Changing a minibinder against an ATP-grasp domain protein, step by step

The target is an ATP-grasp domain-containing protein from Actinomycetes.

Target sequence: MRRVVVTGARGPAGASVARQLVERGHDVLGVDMNPAGDGPFQVLRVPPSLDPTYPDALFAAAHCWSADLIIPTVSEELTLPALQETSREWSVVIGPRSAVSIASDKWSTYRVLLEAGVPVPASTLGSSGWPAAAGALAGYDGPLVSKPRHGRGGRGVVVHPHPEPLGLTSDSIVQEFAPGTEYAVDLLVSSHWGTVDVVAVLEKTALAQGDVGNGTSVRRLAPGQPADVVAAASDAVLAIGLTGPADVDVRRRHDGSVVVLEINARLGAHSAHVPEICTGILDHYRVLATR

Starting binder, 80 residues: SKFKYAKYHIEIAEQFVDEHPDPPILLGVVKLLYKTAKLVTEDDNKKQFLILIDKMIEKFKDFPEEQKILKDAKEKALKN

All structures and binding effects here are computed, not measured, and may be mistaken.

Step 1 is G28I. Should the binder carry this change, its predicted affinity will fall sharply. G28, in the binder's second helix, only grazes target H63, C64 and S66, and with isoleucine there the complex can no longer be modelled reliably. Glycine has no side chain, so the likely problem is a lack of room. The starting design remains the baseline.

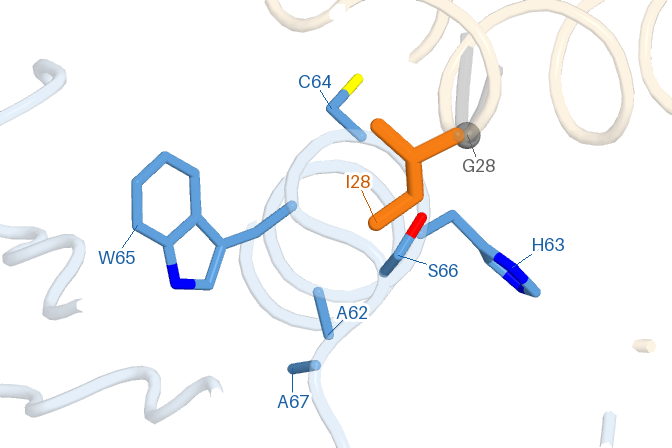
G28I laid onto the earlier design's pose, with the old residue in gray, the new side chain in orange and target A62 through A67 in blue. Here and below, any dashes link polar atoms that lie close in one sampled model; the text goes by what most predictions agree on, which may be fewer bonds.

Step 2 is A6P. In silico, it should raise affinity greatly. A6, early in the binder's first helix, has no stable contact with the target, and proline merely brushes target D56. The gains are nearby: binder F3 and H9 now rest against D56, and H9 also hydrogen bonds to it. Proline restricts the backbone, which may hold these neighbors in place. A6P joins the baseline.

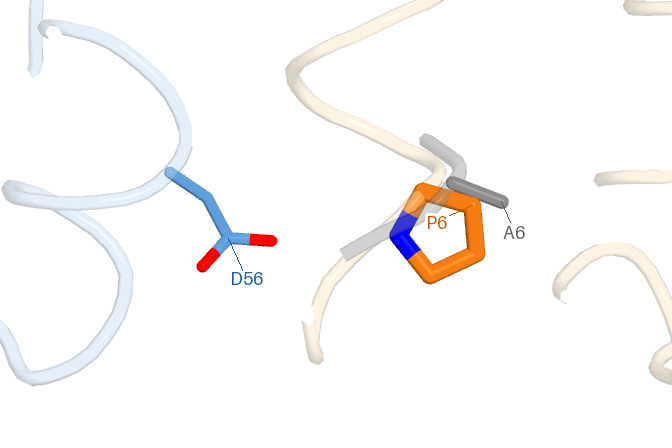
A6P beside target D56.

Step 3, K2R in the binder's opening loop, is predicted to leave binding as it is. Lysine skims target D56 and E85, while arginine lies against target F59 and forms a salt bridge with E85. Exposed charge pairs compete with water, which may be why this one adds nothing evident. The baseline keeps K2.

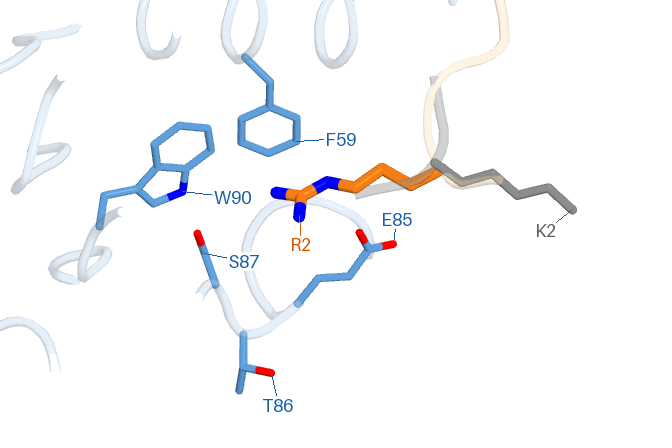
K2R with target F59, E85, T86, S87 and W90.

Step 4 assesses the L32F variant, whose modelled binding is weaker than the baseline's. From the second helix, leucine sits against target A60 and H63, and phenylalanine also reaches target C64. Elsewhere the binder gains contacts with target L44 and Q42, but target D56 loses its packing with binder Y5 and its hydrogen bond with H9. The larger ring may shift the whole binder, and it is not kept.

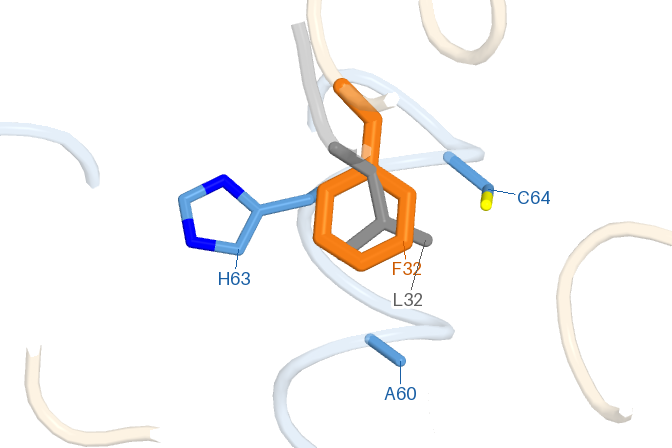
L32F against target A60, H63 and C64.

Step 5 is L32E. Relative to the baseline, it is expected to bind far worse. Glutamate keeps leucine's contacts, reaches target C64 and hydrogen bonds to target H63, while binder F3 comes away from target D56. A hydrogen bond probably cannot repay the cost of placing a charge against this largely nonpolar patch. L32 stays.

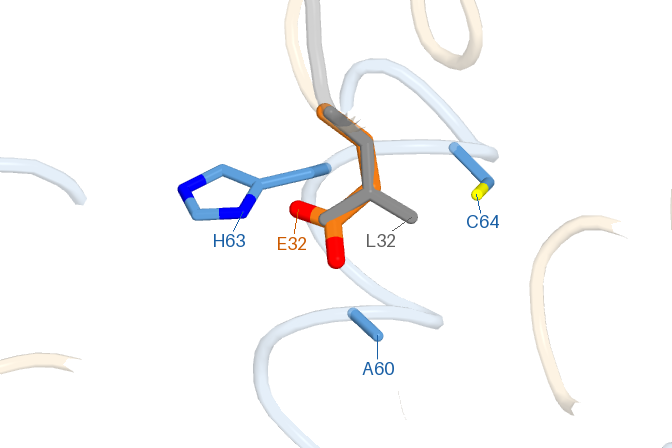
L32E against target A60, H63 and C64.

Step 6 is V17I. Should the binder carry it, affinity is predicted to rise. Neither side chain at this first-helix position makes lasting contact with the target, but neighboring Q15 and F16 now settle against target L44. The effect looks indirect, with the extra carbon perhaps adjusting how the helix sits. The baseline becomes A6P+V17I.

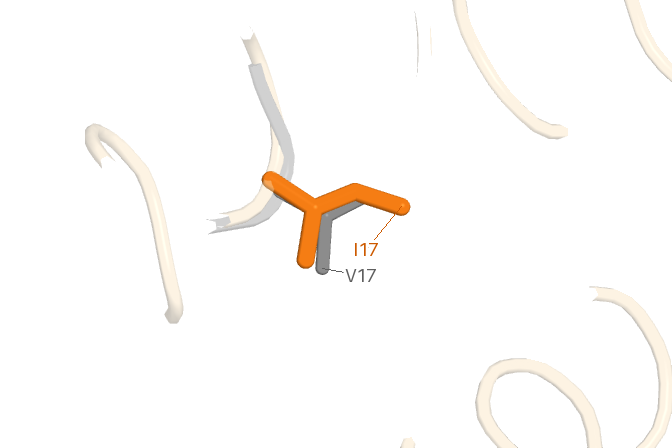
V17I, with no target residue near enough to be drawn.

Step 7 is F16L. In silico, it should lower affinity. F16, on the first helix, spans target L44, C64 and W65, whereas leucine misses W65. Binder H9 also lets go of target D56, and binder I12 of target A60, although the binder's F3 and L32 pick up contacts. A broad aromatic ring seems to suit the patch beside the tryptophan better. F16 is retained.

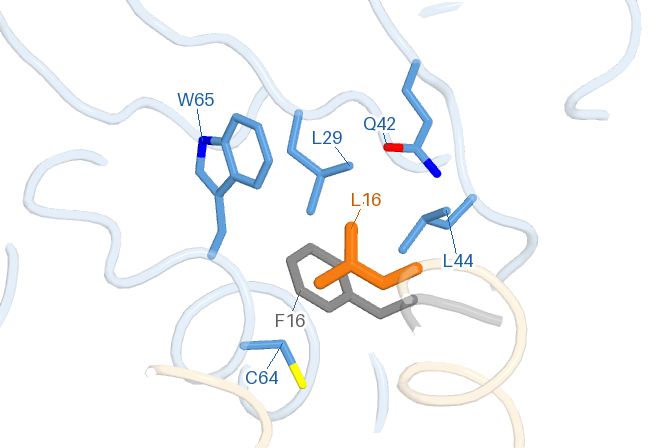
F16L among target L29, Q42, L44, C64 and W65.

Step 8, F3A in the binder's opening loop, weakens predicted binding. Phenylalanine covers target D56, F59 and H63, while alanine hardly reaches D56, and binder H9 loses its hydrogen bond to that aspartate. The ring probably anchors the loop on the target's helix in a way a methyl group cannot. The change is dropped.

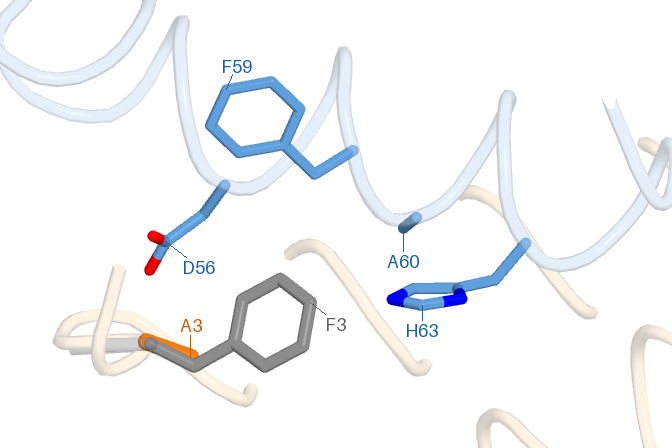
F3A with target D56, F59, A60 and H63.

Step 9 looks at the Y5F variant, whose computed binding is weaker than the baseline's. In the binder's opening loop, both residues lie against target T53 and D56 and hydrogen bond to D56 through their backbone. Only a hydroxyl has gone, and the contacts do not explain the loss. Y5 remains.

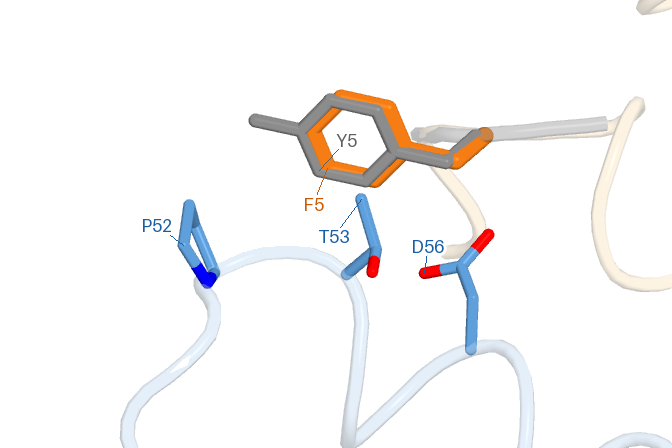
Y5F beside target P52, T53 and D56.

Step 10 is Y8I. Relative to the baseline, it is predicted to bind far better. From the first helix, tyrosine contacts target P47, T53 and A57. Isoleucine keeps P47 and A57 and trades T53 for target D56. A compact, branched side chain may nest between the nonpolar proline and alanine more comfortably than a long ring does. The baseline is now A6P+Y8I+V17I.

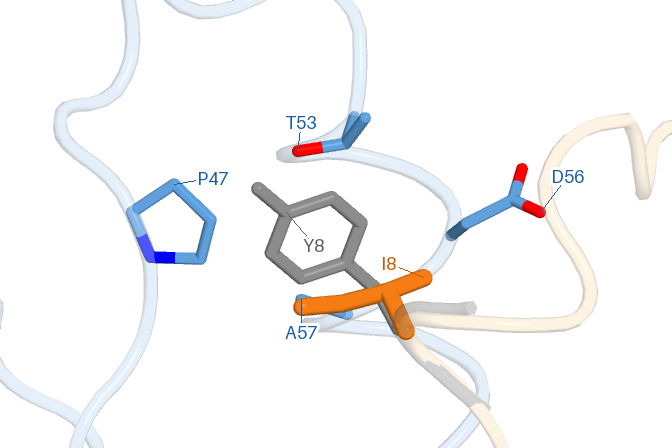
Y8I with target P47, T53, D56 and A57.

Step 11 is H9N. Should the binder carry this first-helix change, its predicted affinity will hold steady. Histidine leans on target D56 and hydrogen bonds to it, while asparagine only grazes target D56 and A60. Binder F3 gains contact with A60, and binder I8 loses target P47. The histidine's bond appears dispensable, or its loss is offset. The baseline keeps H9.

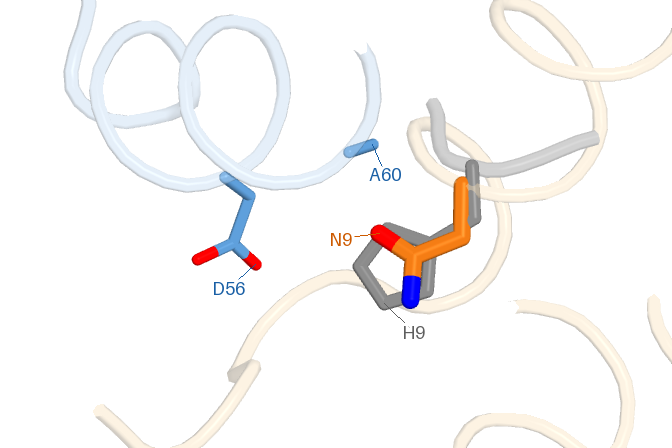
H9N near target D56 and A60.

Step 12 is Y5W. In silico, it should not appreciably alter affinity. Tryptophan preserves tyrosine's contacts with target P52, T53 and D56, including the backbone bond. It adds a hydrogen bond to the backbone of P52, and binder S1 meets target F59. Unlike phenylalanine, tyrosine and tryptophan both have a polar group in the side chain, which may matter here. Y5 stays.

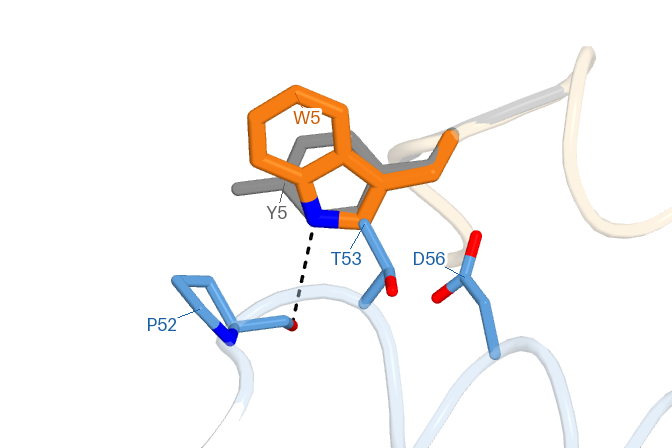
Y5W beside target P52, T53 and D56.

Step 13, H9L in the binder, leaves modelled binding about where it is. Leucine still rests on target D56 but cannot form histidine's hydrogen bond. Binder F3 gains target A60, while binder I8 slips off D56. As with asparagine, this suggests that the position does not depend on that bond. The baseline is unchanged.

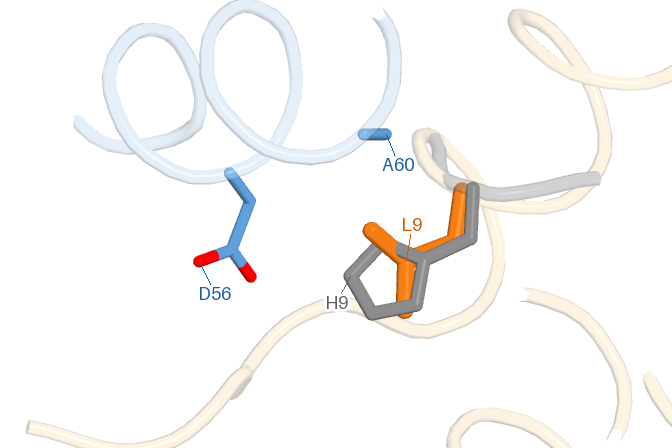
H9L near target D56 and A60.

Step 14 assesses the K4Y variant, whose predicted binding is on par with the baseline's. This loop residue hydrogen bonds to target D56 through its backbone, which tyrosine does too, and that probably explains the tolerance. New contacts from binder S1 to target F59 and from binder F3 to target A60 bring no clear benefit. K4 is retained.

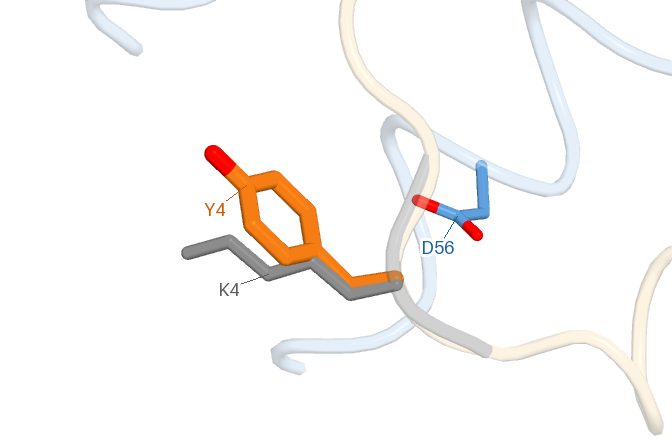
K4Y beside target D56.

Step 15 tries K2R again, now on A6P+Y8I+V17I. Relative to this baseline, it is expected to bind about the same. Lysine lies against target E85, whereas arginine forms a salt bridge with it, reaches target F59 and hydrogen bonds to the backbone of target T86. Again, the cost of shedding water may cancel the gain, and the change is not kept.

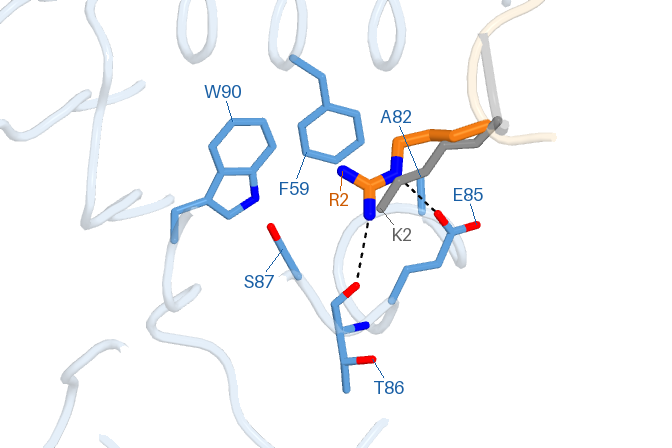
K2R with target F59, A82, E85, T86, S87 and W90.

The best design overall is A6P+Y8I+V17I. It is predicted to bind far better than the starting binder, and its interface is modelled with confidence.

Final sequence: SKFKYPKIHIEIAEQFIDEHPDPPILLGVVKLLYKTAKLVTEDDNKKQFLILIDKMIEKFKDFPEEQKILKDAKEKALKN

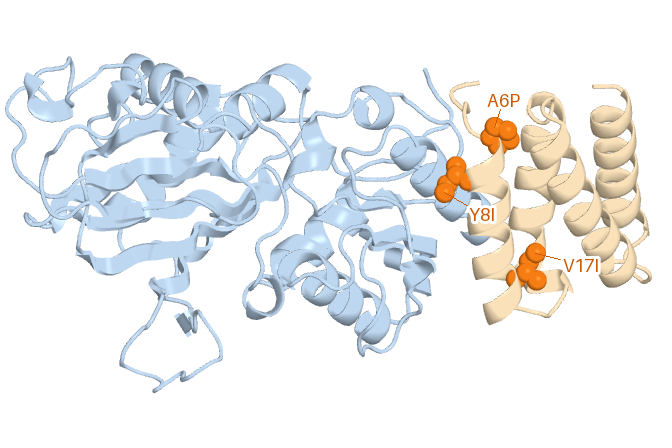
The whole final complex, with the target in pale blue, the binder in pale orange and the side chains that differ from the start as orange spheres.

The predictions favor a binder that covers the target's helix from T53 to W65, along with nearby L44 and P47, using well-fitted, mostly nonpolar side chains. On the binder, that means phenylalanine at positions 3 and 16, a compact isoleucine at 8, leucine at 32, and tyrosine or tryptophan at 5. Target D56 is a hub, accepting backbone hydrogen bonds from binder K4 and Y5. Proline at 6 and isoleucine at 17 seem to help by positioning their neighbors. Binder I12, Q15, V29 and K35 also line the interface, but their preferences are untested.

The same predictions argue most strongly against bulk at binder G28 and a negative charge at L32. They also disfavor a ring in place of L32, smaller side chains at F3 or F16, and phenylalanine at position 5. Binder positions 2, 4 and 9 tolerate the changes tried, and extra hydrogen bonds or salt bridges bring no clear predicted gain. On this surface, shape and placement appear to count for more.